Scientist: The target is a carrier domain-containing protein: MSTLSNAANDPIRDYIVQEFLAGEDAEDLTDDFDLIESTVVNSLGLVRLISWISDTYGIPVDDIPLEPAAYRTLADIRDFVGRAAPAVA

The starting antibody Fv is: VH: EVQLVESGGGLVQPGGSLRLSCAASGFTFDEAAIHWVRQAPGKGLEWVASIEILLDYIYYADSVKGRFTISADTSKNTAYLQMNSLRAEDTAVYYCARVDLYIPGLRGGGMRYWGQGTLVTVSS VL: DIQMTQSPSSLSASVGDRVTITCRASQSILSGLAWYQQKPGKAPKLLIYSASSLQSGVPSRFSGSRSGTDFTLTISSLQPEDFATYYCQQYSKYPRTFGQGTKVEIK

In silico complex, binder last:
């Protein structure tokens, strides 16, 4: 019987924690925590996040918004990726 | 060496305007956020406004929204706080402070470098 | 807005004492908390960031800790230069908010 890995269930959360919160305990990071206002994703980090989203989900960079509202929470990022990823388009 | 020097404080009547400057040296200006924090005489610290310079992420305290405007001029390594419609409760020492925008692993967020402050007095 | 409830508002202590100051956030801020020291007529000075990380140049008698939304600054052995006012500050949400301060006085 194979054991399911919880680490594979939330790749956006895993990326945010690994790349922007590696130096702190983020076990209580929720889907509605404000990543922009907290400077978890600051203006320098946004460029890195956009690049990662583009590479990981195959979304052209020109189709990815620059305004912080699009990346405010994990829920927002998942919603954008779900709408924009070309897997069904 | 990182230095921040505020200027532009003074005495002004209610309804008047002042422009504060925060001249910065010793760091890459557009890799930082600049915050304004004020302290009324005998009182605690109150955050006023901030700018993340690279992409102009700007935030204001509700008490100053619509009256104060934060900006930065990267060619002069200077941040500004334009204060309009000043009120007596705006009387305080105004500090500028620098927060490093952190690149991997750990968010910055502490205000590591502070100016010495500039006094704004709003009085008839 | 995130309220930072700092306690005590003042305390009296002797040189050599262990001093503990607490802050409680009204909601989760992860480890987005800083501690500052301020002496009269001077700008605040950063002591601790990320709840427990010691700022460069700050003596090791200062330490910070987090338990959920409760944060603690500890001075293990108070020195004469440590008599000051201390502030916590959250940086997980705008507006950034400070605790009301703790004045540490000589006994």
């Amino acid at each position: 019987m194979s054991t399911l890995s919880n680490a594979a269930n939330d790749p956006i959360r895993d990326y945010i924690v690994q790349e922007f919160l590696a130096g702190e305990d983020a076990e209580d990071l929720t889907d509605d925590f404000d990543l922009i206002e907290s400077t978890v994703v600051n203006s320098l980090g946004l460029v890195r996040l956009i690049s990662w989203i583009s590479d990981t989900y195959g979304i052209p960079v020109d189709d990815i918004p620059l305004e912080p509202a699009a990346y405010r929470t994990l829920a927002d990022i998942r919603d954008f990726v779900g709408r924009a990823a070309p897997a069904v388009a | 060496e990182v230095q921040l020097v505020e200027s532009g404080g003074g005495l002004v009547q209610p309804g008047g305007s002042l422009r504060l400057s925060c001249a910065a040296s010793g760091f890459t200006f557009d890799e930082a956020a600049i915050h304004w924090v004020r302290q009324a005489p005998g009182k605690g610290l109150e955050w006023v406004a901030s700018i993340e310079i690279l992409l102009d992420y700007i935030y204001y305290a509700d008490s100053v929204k619509g009256r104060f405007t934060i900006s930065a001029d990267t060619s002069k390594n200077t941040a500004y706080l334009q204060m309009n419609s000043l009120r007596a409760e705006d009387t305080a020492v105004y500090y500028c402070a620098r927060v490093d925008l952190y690149i991997p692993g750990l968010r910055g967020g502490g205000m590591r470098y502070w100016g010495q402050g500039t006094l704004v007095t709003v009085s008839s | 807005d995130i309220q930072m409830t700092q306690s005590p508002s003042s305390l009296s202590a002797s040189v050599g004492d262990r001093v503990t100051i607490t802050c409680r956030a009204s909601q989760s801020i992860l480890s987005g908390l800083a501690w500052y020291q301020q002496k009269p007529g001077k700008a605040p000075k950063l002591l601790i960031y990320s709840a427990s990380s010691l700022q460069s140049g700050v003596p090791s008698r200062f330490s910070g800790s987090r338990s959920g939304t409760d944060f603690t600054l500890t001075i293990s052995s108070l020195q004469p230069e440590d008599f000051a006012t201390y502030y916590c500050q959250q940086y997980s949400k705008y507006p950034r908010t400070f605790g009301q301060g703790t004045k540490v006085e000589i006994k």

How does it sit?

Colleague: These structures and effects all come from computation, not experiment. Numbering is sequential along each chain; binder residues carry VH or VL, and unlabelled residues are the target's. CDR-H2 covers Asn42, Ser43, Leu44 and Pro68, with VH Glu52 hydrogen-bonding to Ser43. In CDR-H3, VH Arg107 forms a salt bridge with Glu24. VL Leu30 rests against Asp28, Leu29 and Phe33, while CDR-L3 hydrogen-bonds to Glu37.

Scientist: Does binding rise after VH Y57R and VH G108I?

Colleague: No, predicted binding falls sharply. VH Tyr57 lay against Ser43 and Pro68, and the VH Gly108 backbone bonded to Thr39. The variant has no reliable pose, so contacts cannot show which replacement is responsible.

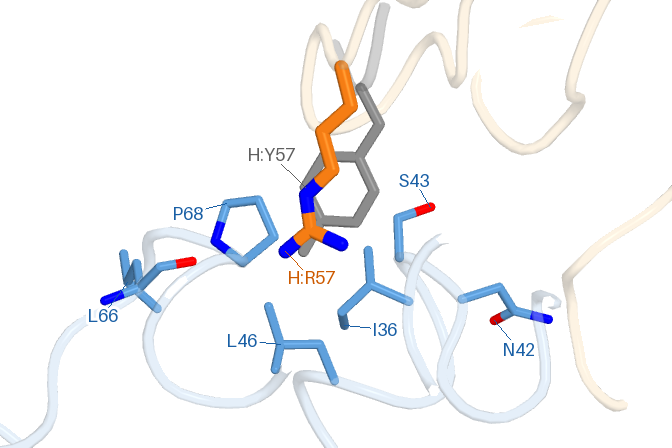
VH Y57R is overlaid on the earlier pose near Ser43 and Pro68, with the old side chain gray, the new orange and target residues blue. Dashes in these pictures mark polar contacts in a single prediction; the discussion ignores those that don't recur across predictions.

Scientist: Do VH Y57W and VL Y94F weaken or strengthen the grip?

Colleague: They strengthen the predicted grip, making this the best design so far. VH Trp57 keeps Ser43 and Pro68 and adds Ile36 and Asn42, while VL Phe94 preserves the packing and backbone bond at Glu37. The broader indole plausibly helps, though neither replacement appears alone.

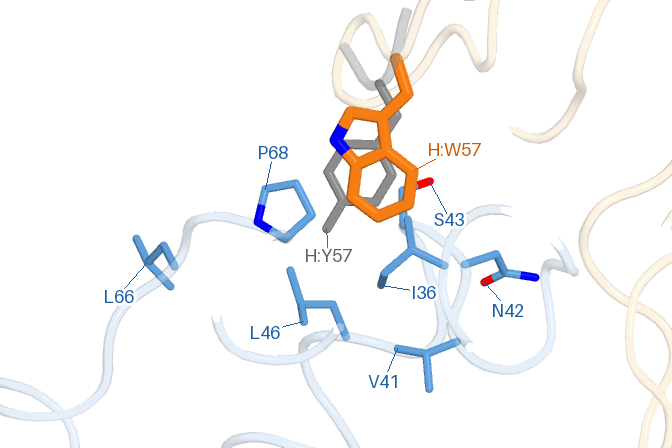
VH Y57W is shown with Ile36, Asn42, Ser43 and Pro68.

Scientist: Are VL S28A, G32D, Y91V and R96K harmful or helpful?

Colleague: Very harmful, the predictions suggest. VL Ala28 cannot keep serine's hydrogen bond to Asp28, and VL Lys96 loses arginine's bond to the Glu37 backbone. VL Val91 only grazes Thr39. VL Asp32 makes no stable contact and may be repelled by Glu24, which the glycine brushed.

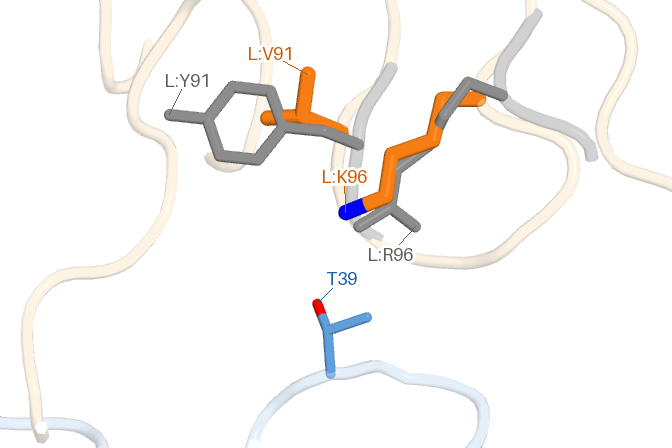
VL R96K and Y91V appear near Thr39, with the old binder overlaid on the new pose.

Scientist: What do VH R107S and VL S31N do to binding?

Colleague: Little, as modelled, so neither is kept. VH Ser107 gives up the Glu24 salt bridge and the Ser38 backbone bond, and VL Asn31 loses its backbone bond to Glu24. New packing of VH Pro104 on Phe20 and VH Leu106 on Val40 may compensate.

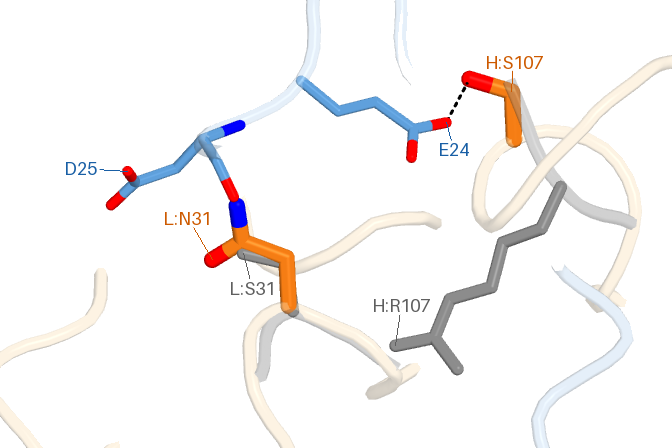
VH R107S and VL S31N appear near Glu24 and Asp25, with the old binder overlaid on the new pose.

Scientist: Choose a label for VH L54Y and L101F with VL S31H and S92T: beneficial, detrimental or neutral.

Colleague: Neutral, by prediction, and none carries forward. The VH rings meet the same partners as the leucines, including Leu44. VL Thr92 retains Phe33 and Ser38. VL His31 bonds to Glu24 and reaches Asp25, but VH Arg107 loses its salt bridge.

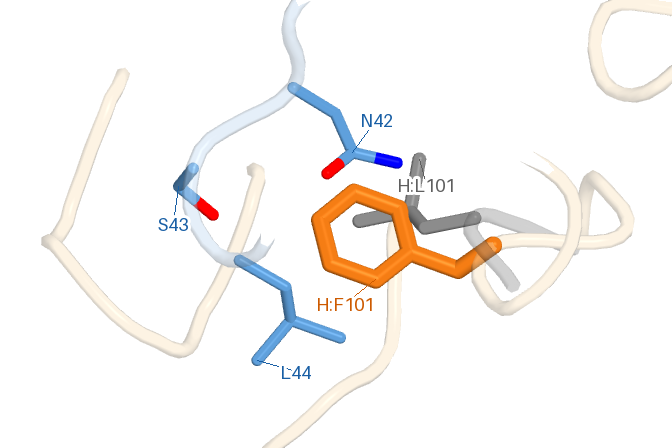
VH L101F is shown with Asn42, Ser43 and Leu44.

Scientist: True or false: with VH Y59F and G108S, it binds less well than the best design so far.

Colleague: False; it is expected to bind about equally, and neither is kept. VH Ser108 hydrogen-bonds to Thr39 and Asn42, while VH Phe59 loses faint contacts with Ile36 and Glu37. The added bonds may merely replace bonds to water.

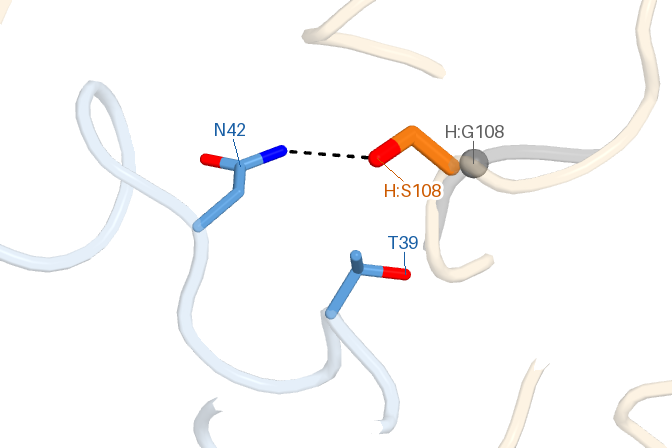
VH G108S is shown with Thr39 and Asn42.

Scientist: Does binding rise after VH Y102E, VH R107T and VL S92R?

Colleague: No, predicted binding falls. VH Glu102 moves against Leu44, an awkward neighbour for a charge. VH Thr107 loses arginine's contacts, and VL Arg92 keeps Phe33 but loses the backbone bond to Ser38. Since serine at VH 107 was tolerated, the missing arginine seems an incomplete explanation.

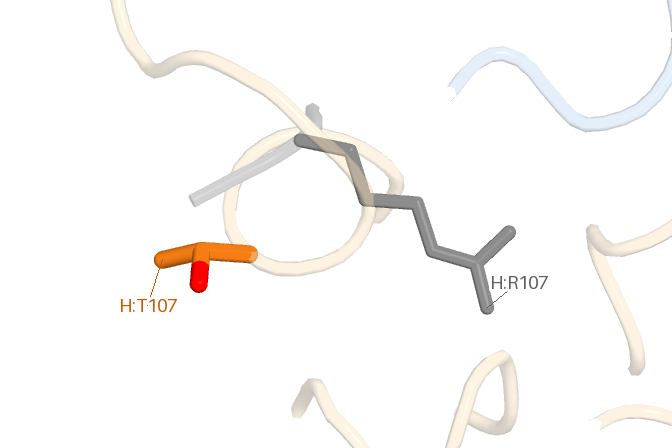
VH R107T appears with the old binder overlaid on the new pose and no target residue close enough to draw.

Scientist: Do VH Y102R and G108Y weaken or strengthen the grip?

Colleague: They weaken it in the model. VH Arg102 only skims Leu44, as tyrosine did, and VH Tyr108 finds no stable partner. CDR-H3 loses its Gly23 contacts and Glu24 salt bridge, perhaps rearranging around the bulk that replaces glycine.

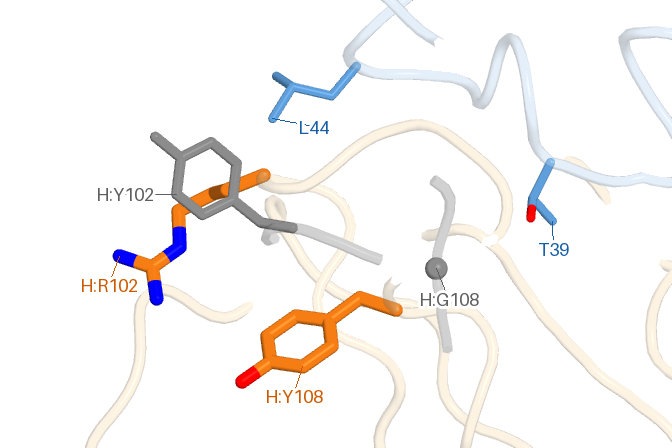
VH Y102R and G108Y are shown with Thr39 and Leu44.

Scientist: Is VH R107T with VL I29L, L30I and F94S harmful or helpful?

Colleague: Harmful, going by the prediction. VH Thr107 merely brushes Ala22, and VL Leu29 loses a faint touch on Phe33. VL Ile30 keeps Asp28 and Phe33 but misses Leu21 and Leu29, so its branching may fit this greasy patch less well. VL Ser94 loses the backbone bond to Glu37.

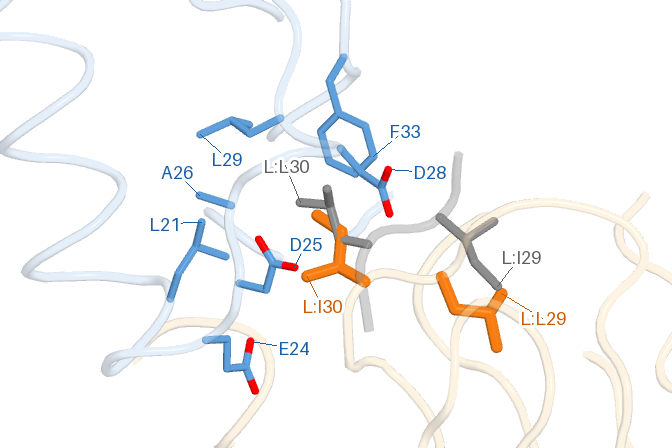
VL L30I and I29L are shown with Leu21, Asp28, Leu29 and Phe33.

Scientist: Give a verdict on the effect of VL S28N and L30W.

Colleague: Decline, as computed. VL Asn28 still bonds to Asp28, and VL Trp30 keeps leucine's partners and adds Ala26. VH contacts with Gly23, Ser43 and Leu44 are reshuffled, but these changes do not clearly explain the loss.

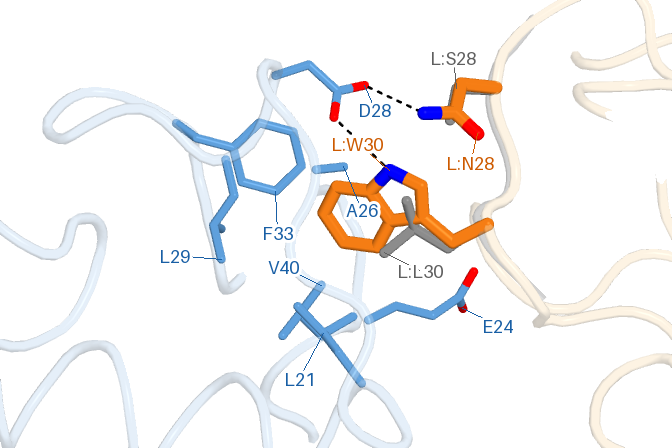
VL L30W and S28N appear near Leu21, Ala26, Asp28 and Phe33, with the old binder overlaid on the new pose.

Scientist: Which label suits VH L54N, VH G108D and VL S28D: beneficial, detrimental or neutral?

Colleague: Neutral in the model, so none is kept. VH Asn54 retains its packing and adds a bond to the Ser43 backbone, while VH Asp108 finds no partner. VL Asp28 trades a hydrogen bond for a like charge beside the target's Asp28. Gain and loss may cancel.

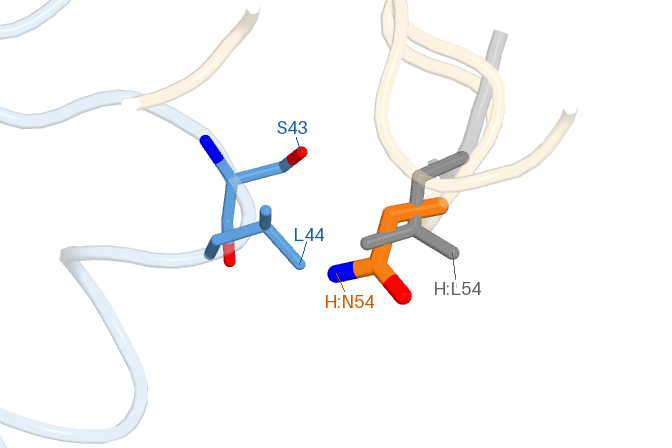
VH L54N is shown with Ser43 and Leu44.

Scientist: True or false: VH L54Q, I103N and L106F leave it binding less well than the best design so far.

Colleague: False; it is predicted to bind better and becomes the best design so far. VH Gln54 keeps Leu44 but releases Ser43, against which VH Glu52 now packs. VH 103 has no stable contact before or after, and VH Phe106 lies on Gly23 as leucine did. A flat ring may suit that exposed backbone, but the contacts explain little.

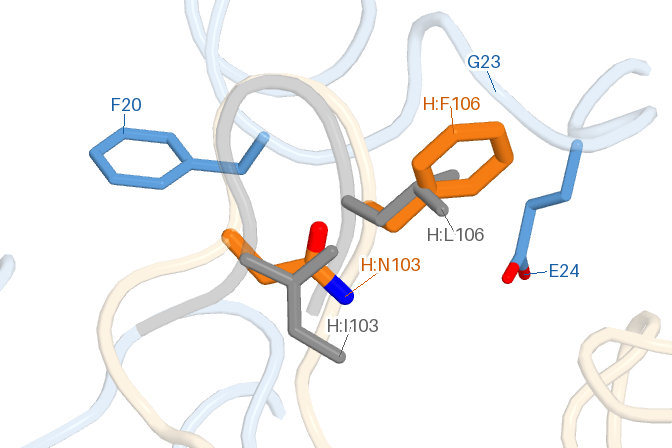
VH L106F and I103N are shown with Phe20, Gly23 and Glu24.

Scientist: Does binding rise after VH Q54F, L101Q and R107K with VL F94Y?

Colleague: Yes, predicted binding rises, and this is now the best design so far. VH Phe54 extends from Leu44 to Ser43 and Val47. VH Gln101 keeps Leu44 and the backbone bond to Asn42, and VL Tyr94 holds Glu37 as before. VH Lys107 gives up the salt bridge and bonds to the Ala22 backbone. VH Phe106 leaves Gly23 to lie among Leu21, Glu24, Phe33 and Val40, while VH Pro104 meets Phe20. Better hydrophobic burial is plausible, though no single replacement can take credit.

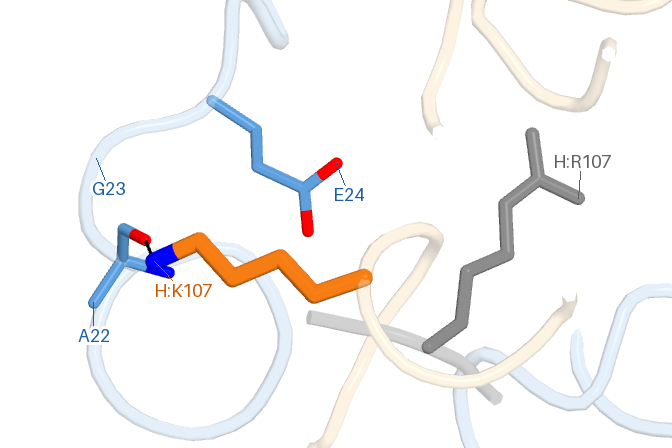
VH R107K appears near Ala22, Gly23 and Glu24, with the old binder overlaid on the new pose.

Scientist: Do VH E31R, L55Y and Y59V with VL S50V weaken or strengthen the grip?

Colleague: They greatly weaken the predicted grip. VH Arg31 leaves Leu44, VH Tyr55 trades Ser43 and Leu66 for Pro68, and VH Val59 loses faint contacts with Ile36 and Glu37. VL Val50 cannot keep serine's bond to Glu24. VH Glu52 also loses both bonds to Ser43, suggesting that CDR-H2 is unseated.

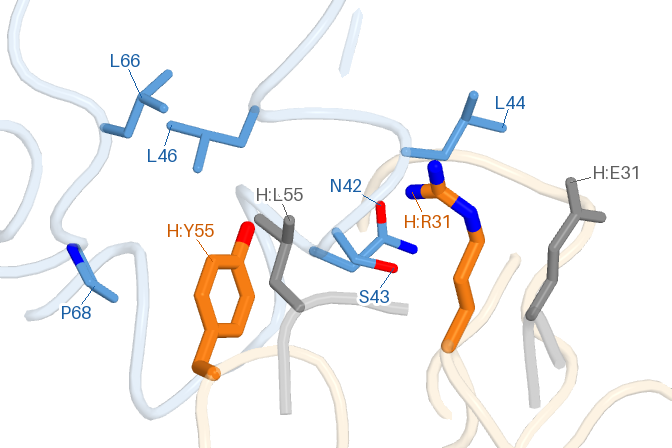
VH L55Y and E31R are shown with Ser43, Leu44, Leu66 and Pro68.

Scientist: Is VH F106Y with VL Y91N and K93Y harmful or helpful?

Colleague: Harmful, according to the model. VH Tyr106 leaves phenylalanine's site and only grazes Phe20 and Ala22, perhaps because its hydroxyl is costly to bury. VL Asn91 brushes Thr39 instead of Glu37 and Ser38, against which VL Tyr93 now packs. The pose shifts, and VH Glu52 loses a bond to Ser43.

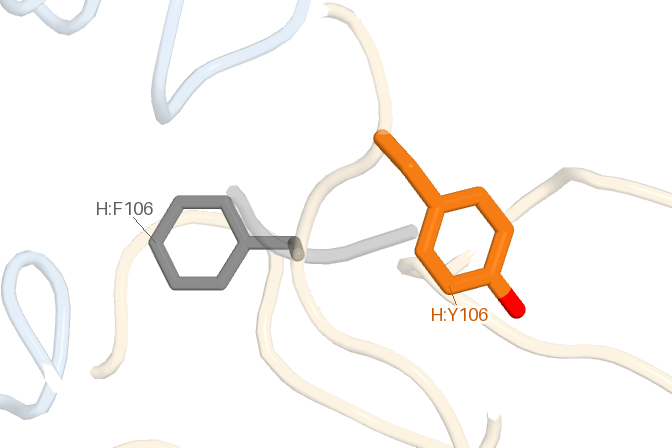
VH F106Y appears with the old binder overlaid on the new pose and no target residue close enough to draw.

Scientist: Which design is best overall?

Colleague: The one with VH L54F, Y57W, L101Q, I103N, L106F and R107K, and the original VL. It is predicted to bind far better than the start, with a confidently modelled interface: VH: EVQLVESGGGLVQPGGSLRLSCAASGFTFDEAAIHWVRQAPGKGLEWVASIEIFLDWIYYADSVKGRFTISADTSKNTAYLQMNSLRAEDTAVYYCARVDQYNPGFKGGGMRYWGQGTLVTVSS VL: DIQMTQSPSSLSASVGDRVTITCRASQSILSGLAWYQQKPGKAPKLLIYSASSLQSGVPSRFSGSRSGTDFTLTISSLQPEDFATYYCQQYSKYPRTFGQGTKVEIK

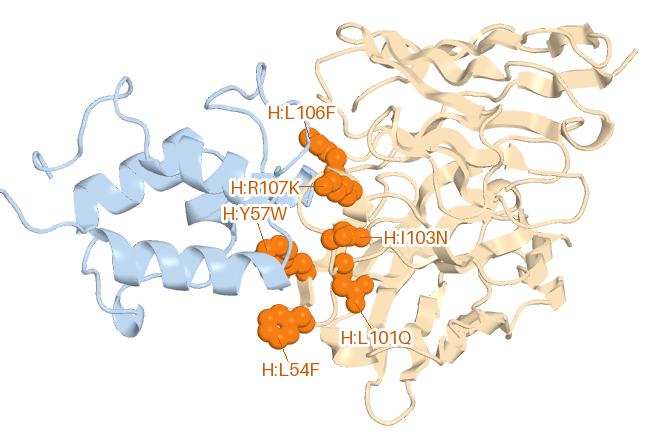
The final complex shows the target in pale blue, the binder in pale orange and side chains differing from the start as orange spheres.

Scientist: What does this target want from a binder?

Colleague: The predictions favor hydrophobic cover anchored by hydrogen bonds. In VH, that means Trp57 spanning Ile36 to Pro68, Phe106 among Leu21, Phe33 and Val40, and Glu52 bonded to Ser43, with Leu55 nearby. VH 54 accepts varied side chains, though phenylalanine also reaches Val47, and VH 107 needs no salt bridge. In VL, they favor Leu30 against Phe33, Ser50 bonded to Glu24, small residues at 92, and an aromatic at 94 with Arg96 holding Glu37.

They lean against bulk at VH 108, charge at VH 102, tyrosine at VH 55 or 106, and replacing VL Leu30 or Arg96. Those warnings are tentative, because every replacement came with others.